# A three-helix minibinder against an archaeal DUF3227 protein

The target is an archaeal protein containing a DUF3227 domain. Its binding site is mostly helical, with a short loop, and mixes nonpolar side chains with charged ones.

Target sequence: MDFDSAVKIVAGRMSRRAKDLKGLPHIELIELIMNETECKDYEDFLRRFFDNPKEFYEFALSRLSKPVADSFLGLLYIGIFSRFGLGDLGMTFFNAVKAGDKAKMKEIFMKLAEVIKELEEKEKK

The starting design was a 66-residue minibinder with three helices.

Starting sequence: LPGFDALIQAVLDDLRAKNDPVSRRLVPIVQRFGASEARRIARDPDYARMVGRLGAPFLRAMEAAQ

Folding the sequences together gives this model.
């Protein structure tokens, strides 16, 4: 699975979950951030996040002290990945984001997208 | 889970201190997030353990900053 396909899979799930589960706190957080950064949709949000993860980290630092921001972002990543049984990858993803290691971020994201793709195929059946 | 509760409270405290329009909107969202995650932690021991691994370093970082 390549990165462009992974973005479409994950953005598609975010869009469907936003319609089905309106008011979910993770979705509300993401939508607030998307509005403040003028993202068009979830795909645009994901592509901007991977293009410049520092932009979104600086958003957190402008409102939270560094130890609080780091830990809260770690909680968000672990929380998202753990929903798909990938909690350890969520911690690794957080560390890759802090290191600015875009290649590692994309590698882990593609693994998440593969699990989401399989889950959605199962849910259709 | 002490590290988790402390983290959510610290986020809320920082957002309230910032007090710009975006931070004020984030407060109720983070409150609901905290409640939702607390319920998830209570029902999922594997997730609780994972969150605990994050919370311990957080508490140590906050103590070092004092």

Every structure and every effect of an edit described here was inferred from computational prediction, and none was measured. Each round edited the binder, beginning from the best design so far.

## The target's Ser65 loop

Round 1 made D14M and K18G in helix 1. Relative to the starting design, they seemed to leave predicted complex formation unaffected, and were not kept. Binder Asp14 had hydrogen-bonded to target Ser65, whereas methionine lay against target Leu64, Ser65 and Val68. Gly18 gave up a contact with target Arg63. Nonpolar packing may have offset these losses.

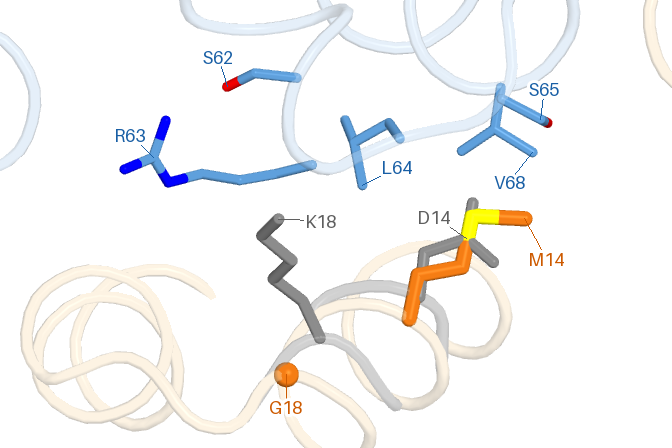
D14M and K18G near target Arg63, Leu64, Ser65 and Val68, with old side chains gray, new ones orange and target residues blue. Here and below, any dashes link polar atoms that lie close in one sampled model; the discussion ignores those that don't recur across predictions.

Round 2 made D14E and E63A. There was reason to expect stronger binding, and both were carried forward. Binder Glu14, one carbon longer than aspartate, kept the hydrogen bonds to target Ser65 while reaching target Val68. Binder position 63 had no steady contact before or after, so Glu14 was the likelier cause, though it was not tested alone.

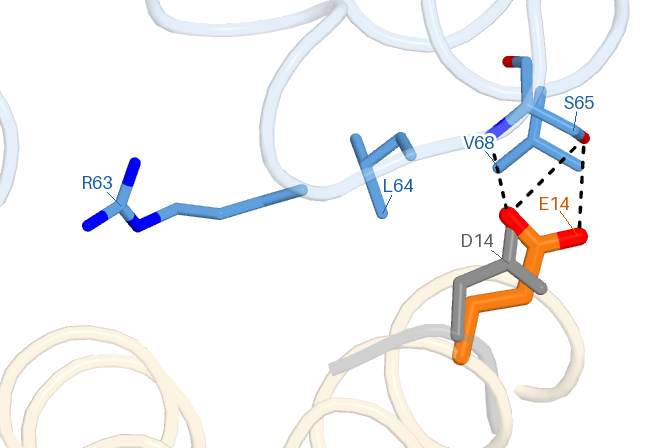
D14E beside target Leu64, Ser65 and Val68.

## The patch around target Gly79

Round 3 made R40E, D46E and P57S. The model suggested higher affinity, and all three were carried forward. Binder Arg40 had hydrogen-bonded to the backbone of target Gly79 but lay near the positive target Arg83. Glutamate traded that bond for relief from like charges, and binder Ser36 gained a hydrogen bond to target Arg83. The other edited positions made no steady contact, and credit could not be divided.

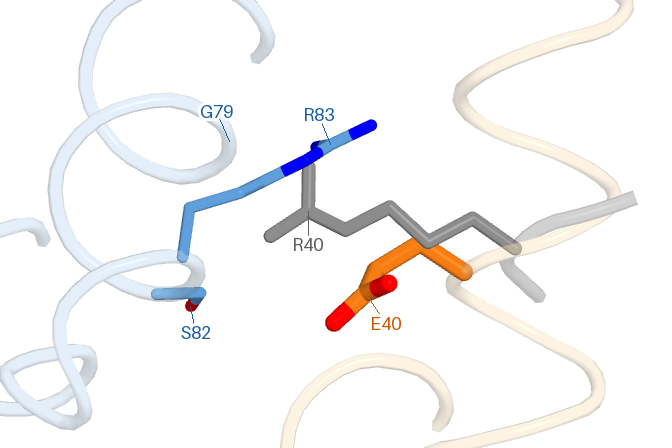
R40E beside target Gly79, Ser82 and Arg83.

Round 4 made I29V and Y47F, which seemed to leave predicted complex formation unchanged and were not kept. Binder Val29 still met target Glu28 and Leu29, and added target Leu32. Binder Phe47 covered target Ile78, Gly79 and Ser82 as tyrosine had, suggesting that the hydroxyl mattered little.

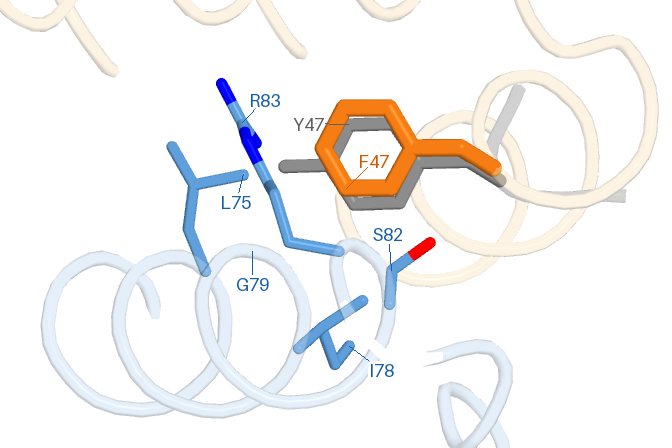
Y47F beside target Ile78, Gly79 and Ser82.

## The helical face around target Val68 and Leu75

Round 5 made L7Y, E14S and L54V. Much weaker binding was expected, and they were discarded. Binder Tyr7 kept leucine's contacts with target Ser71, Phe72 and Leu75 and added backbone hydrogen bonds, but its bulk may have displaced binder Phe4, Ala10 and Val11, which each lost packing. The short Ser14 no longer bonded to target Ser65, and Val54 shifted from target Gly74 toward Ser71 and Met91.

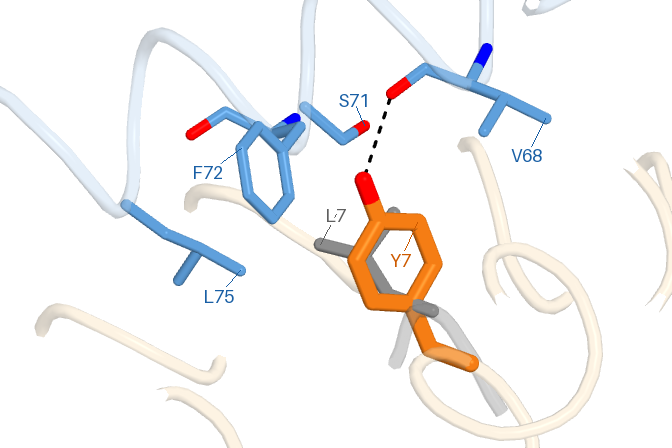
L7Y among target Val68, Ser71, Phe72 and Leu75.

Round 6 made E14P, E37D and F58S. The model suggested far lower affinity, and none was kept. Proline, which disrupts helices, lost binder Glu14's bonds to target Ser65. Binder Asp37 kept a salt bridge to target Arg83 but no longer reached target His26. Binder Ser58 hydrogen-bonded to target Ser71, probably a poor exchange for a ring covering target Pro67 and Val68.

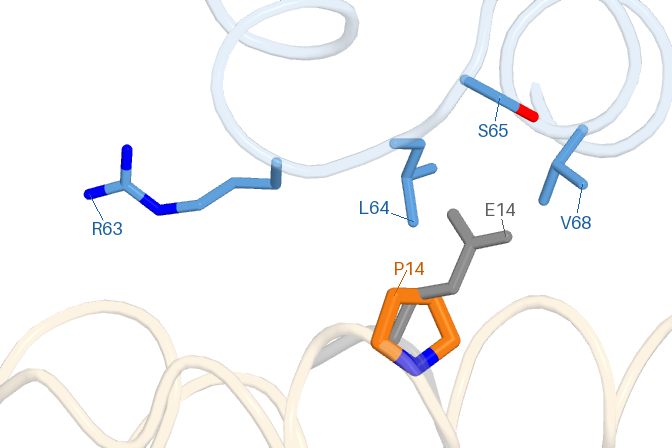
E14P near target Leu64, Ser65 and Val68.

Round 7 made E14V, E37Y and M62L. They seemed to disfavor complex formation strongly in the prediction, and were dropped. Binder Tyr37 exchanged the salt bridge to target Arg83 for contacts with target Leu75 and Gly79, while Leu62 lost target Pro67. Binder Val14 touched target Leu64 but, unlike glutamate or methionine, reached neither Ser65 nor Val68, hinting that reach mattered here.

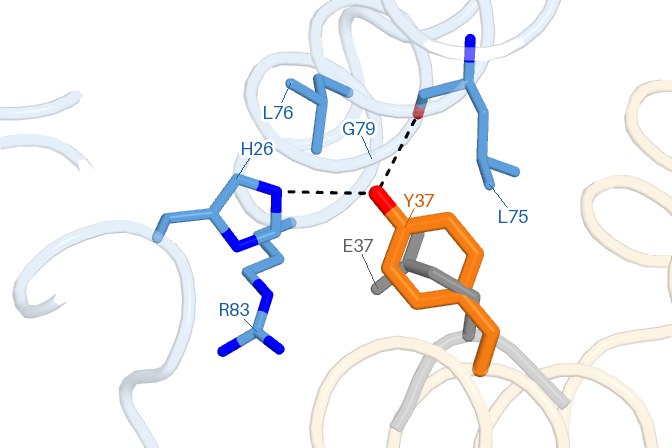
E37Y among target His26, Leu75, Gly79 and Arg83.

Round 8 made S36Y and M50L. Binding was expected to be neither stronger nor weaker, so they were not kept. Binder Tyr36 replaced serine's hydrogen bond to target Arg83 with packing against target Pro25, His26 and Arg83. Binder Leu50 met target Ile78 and Gly87 just as methionine had, a conservative nonpolar exchange.

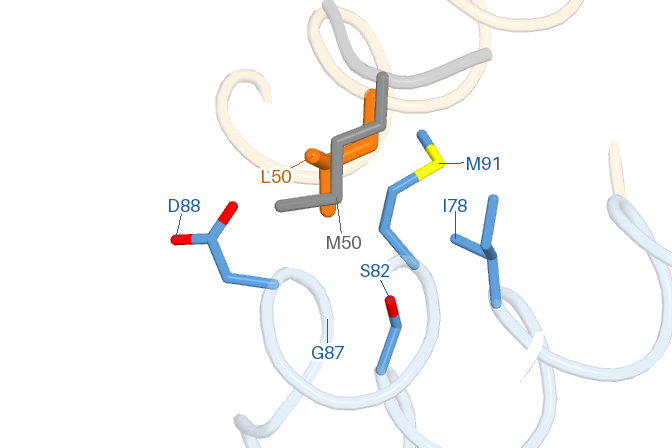
M50L beside target Ile78 and Gly87.

Round 9 made L7K, V30F and E37R. The model suggested far lower affinity, and they were discarded. No reliable bound arrangement emerged, leaving only the old contacts to reason from. Lys7 put a charge where leucine had met target Phe72 and Leu75. Phe30 added bulk near target Leu29 and Phe72, and Arg37 reversed the charge that had paired with target Arg83.

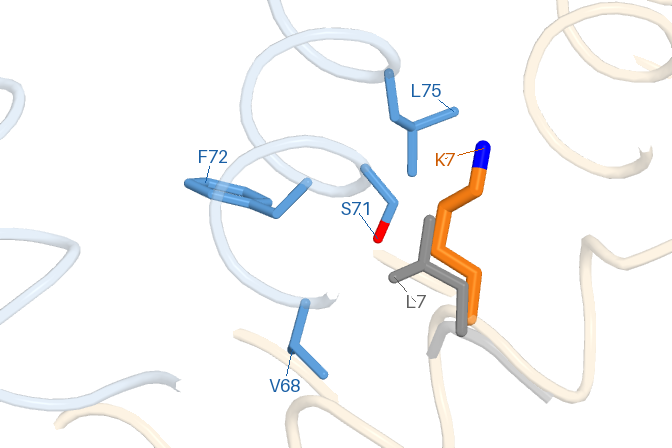
L7K near target Ser71, Phe72 and Leu75.

## The target's Pro25–Glu36 stretch and neighboring surfaces

Round 10 made R25S, R32Y and M50I. They seemed to disfavor predicted complex formation, and were dropped. Binder Arg25 and Arg32 had formed salt bridges with target Glu36 and Glu28, respectively, and neither replacement could. Binder Ile50 retained target Ile78 and Gly87, so the lost charge pairing was the more plausible cause.

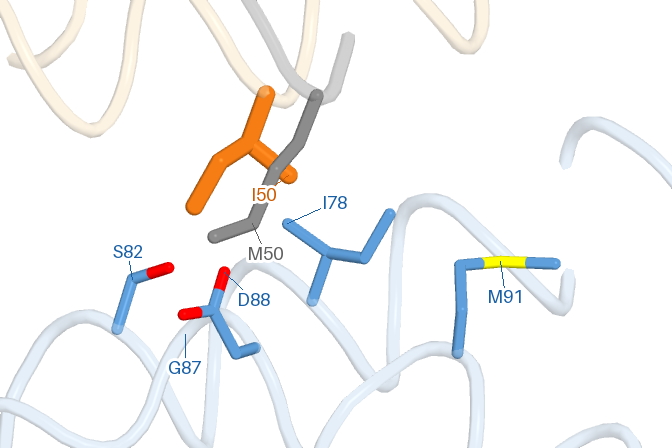
M50I beside target Ile78 and Gly87.

Round 11 made L26A, I29D and L54Y. There was reason to expect much weaker binding, and none was kept. Binder Ala26 only grazed target Leu32, where leucine had packed, and Asp29 brought a negative charge beside target Glu28. Binder Tyr54 spread beyond leucine's contacts to target Ile78 and Met91 and bonded to the backbone of target Asp70 and Ser71. More contacts did not guarantee a better design.

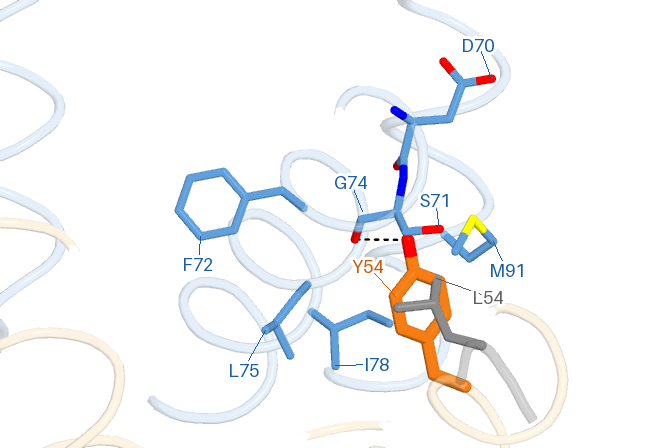
L54Y among target Asp70, Ser71, Gly74, Leu75, Ile78 and Met91.

Round 12 made A10G, D20I and R32Q. The model suggested much lower affinity, and they were discarded. The binder could not be placed with confidence. Previously, binder Ala10 had rested on target Val68, while Asp20 and Arg32 had paired with target Arg63 and Glu28. Removing those charges, and putting flexible glycine in a helix, could each have contributed.

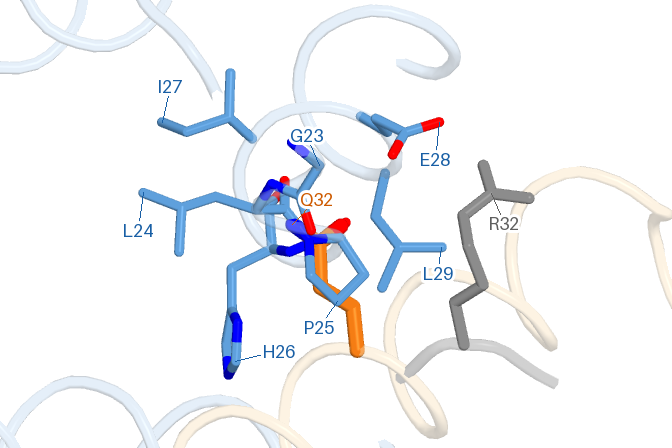
R32Q near target Pro25 and Glu28, with the variant laid onto the earlier design's pose.

Round 13 made F33L and Y47T, which seemed to leave predicted complex formation unaffected and were not kept. Binder Leu33 retained target Pro25, His26, Leu29 and Leu76 but lost Phe72 and Leu75. Binder Thr47 gave up target Ile78 and Gly79 and scarcely met Ser82. The contacts did not explain why losing both rings cost so little.

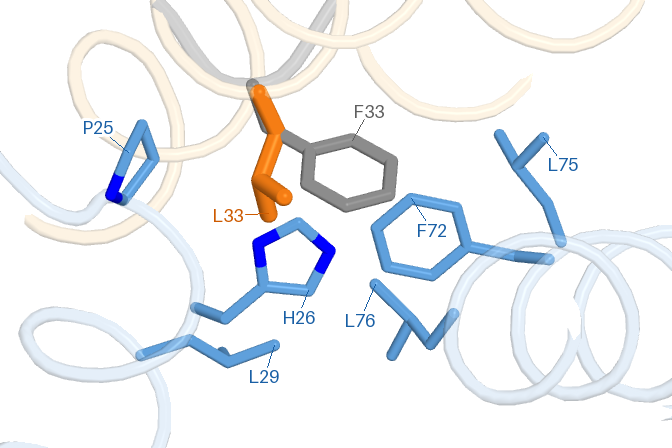
F33L among target Pro25, His26, Leu29, Phe72, Leu75 and Leu76.

Round 14 made S23N, I29V and M62F. Binding was expected to stay about the same, and they were not kept. Binder Asn23 hydrogen-bonded to target Arg63, which serine had only brushed, and Phe62 moved from target Pro67 to Val68. Binder Val29 again added target Leu32, suggesting that either branched nonpolar residue suited this spot.

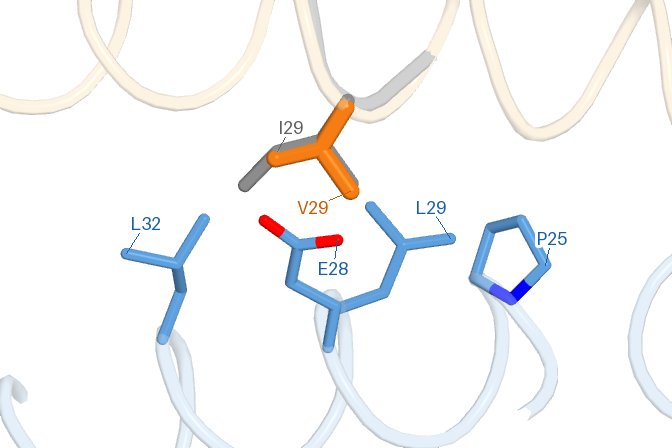
I29V beside target Glu28, Leu29 and Leu32.

## The surface under the binder's third helix

Round 15 made L15M, V51I and F58V. The model suggested far lower affinity, and they were dropped. Binder Met15 and Ile51 kept their predecessors' contacts with target Leu64 and Leu75, respectively. Binder Val58 lost target Pro67 and Val68 and hardly reached Ser71. As in round 6, removing this ring was a likely cause, though never isolated.

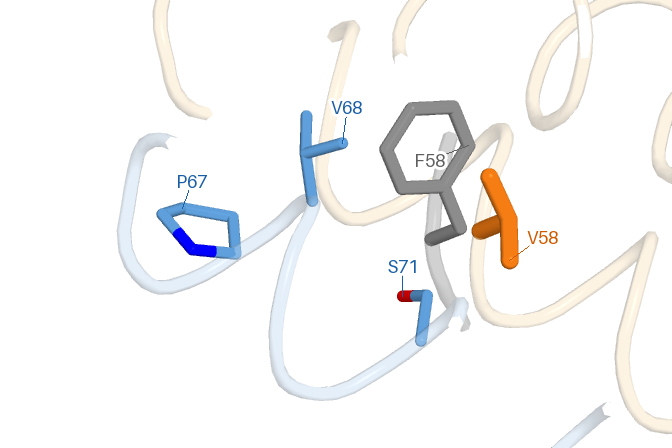
F58V near target Pro67, Val68 and Ser71.

Round 16 made L1M, E40R and M50R. Relative to the best design so far, they seemed to favor predicted complex formation, and all were carried forward. Binder Arg50 kept methionine's packing on target Ile78 and Gly87 and added a salt bridge to target Asp88. Restored Arg40 bonded to target Gly79 again, despite the like charge of target Arg83. Binder Met1 made no steady contact. Since opposite swaps at position 40 had both accompanied gains, neither charge was clearly preferred.

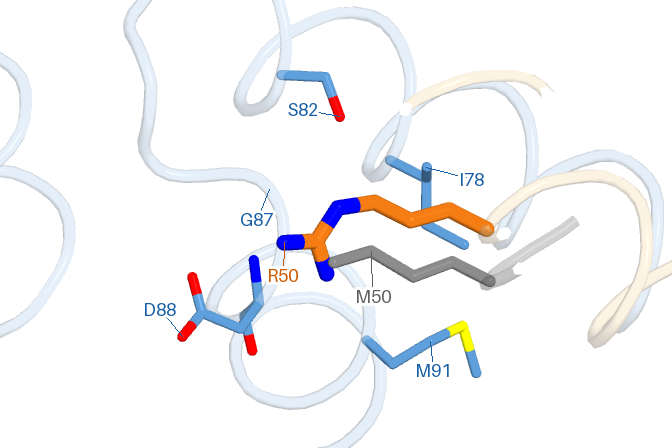
M50R beside target Ile78, Gly87 and Asp88.

Round 17 made V22I and R50L. Binding was expected to be neither stronger nor weaker, and they were not kept. Binder Ile22 met target Glu36 and Arg63 as valine had. Binder Leu50 kept the packing but lost the bridge to target Asp88, casting doubt on that bridge as the source of the previous gain.

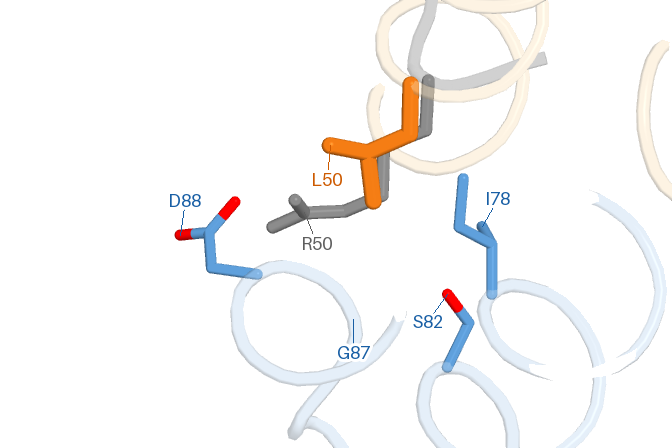
R50L beside target Ile78, Gly87 and Asp88.

## What the target asks of a binder

The best design came from round 16 and carried L1M, D14E, D46E, M50R, P57S and E63A. Its interface was confidently modelled, and it was predicted to bind far better than the start.

Final sequence: MPGFDALIQAVLDELRAKNDPVSRRLVPIVQRFGASEARRIARDPEYARRVGRLGASFLRAMAAAQ

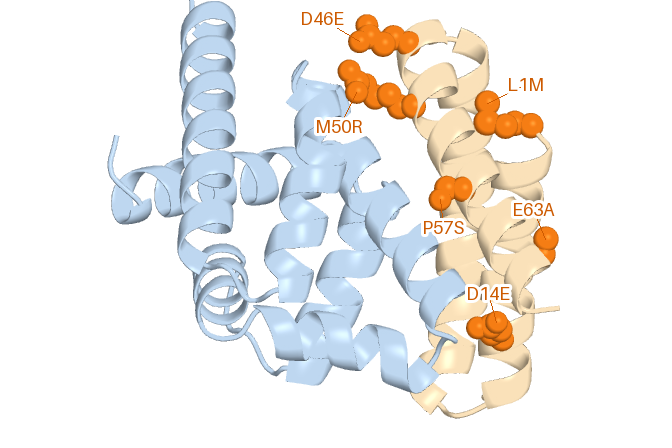
The final complex, with the target pale blue, the binder pale orange and side chains that differ from the start as orange spheres.

Because edits always came in groups, single-position preferences remained inferences. The predictions favored a nonpolar core of binder Leu7, Val11, Leu54 and Phe58 over target Val68, Ser71, Phe72 and Leu75, with Leu26 and isoleucine or valine at 29 against target Leu29 and Leu32. Around it they favored binder Glu14 at target Ser65, and complementary charges: binder Asp20 at target Arg63, Arg25 at target Glu36 and Arg32 at target Glu28. Binder position 50 accepted methionine, leucine or arginine against target Ile78, while positions 33 and 47 tolerated smaller side chains.

The predictions argued against designs with tyrosine or lysine at binder position 7, serine, proline or valine at 14, tyrosine or valine at 54, or a small residue at 58. They also disfavored placing an acid beside target Glu28 or stripping the salt bridges from that side of the interface.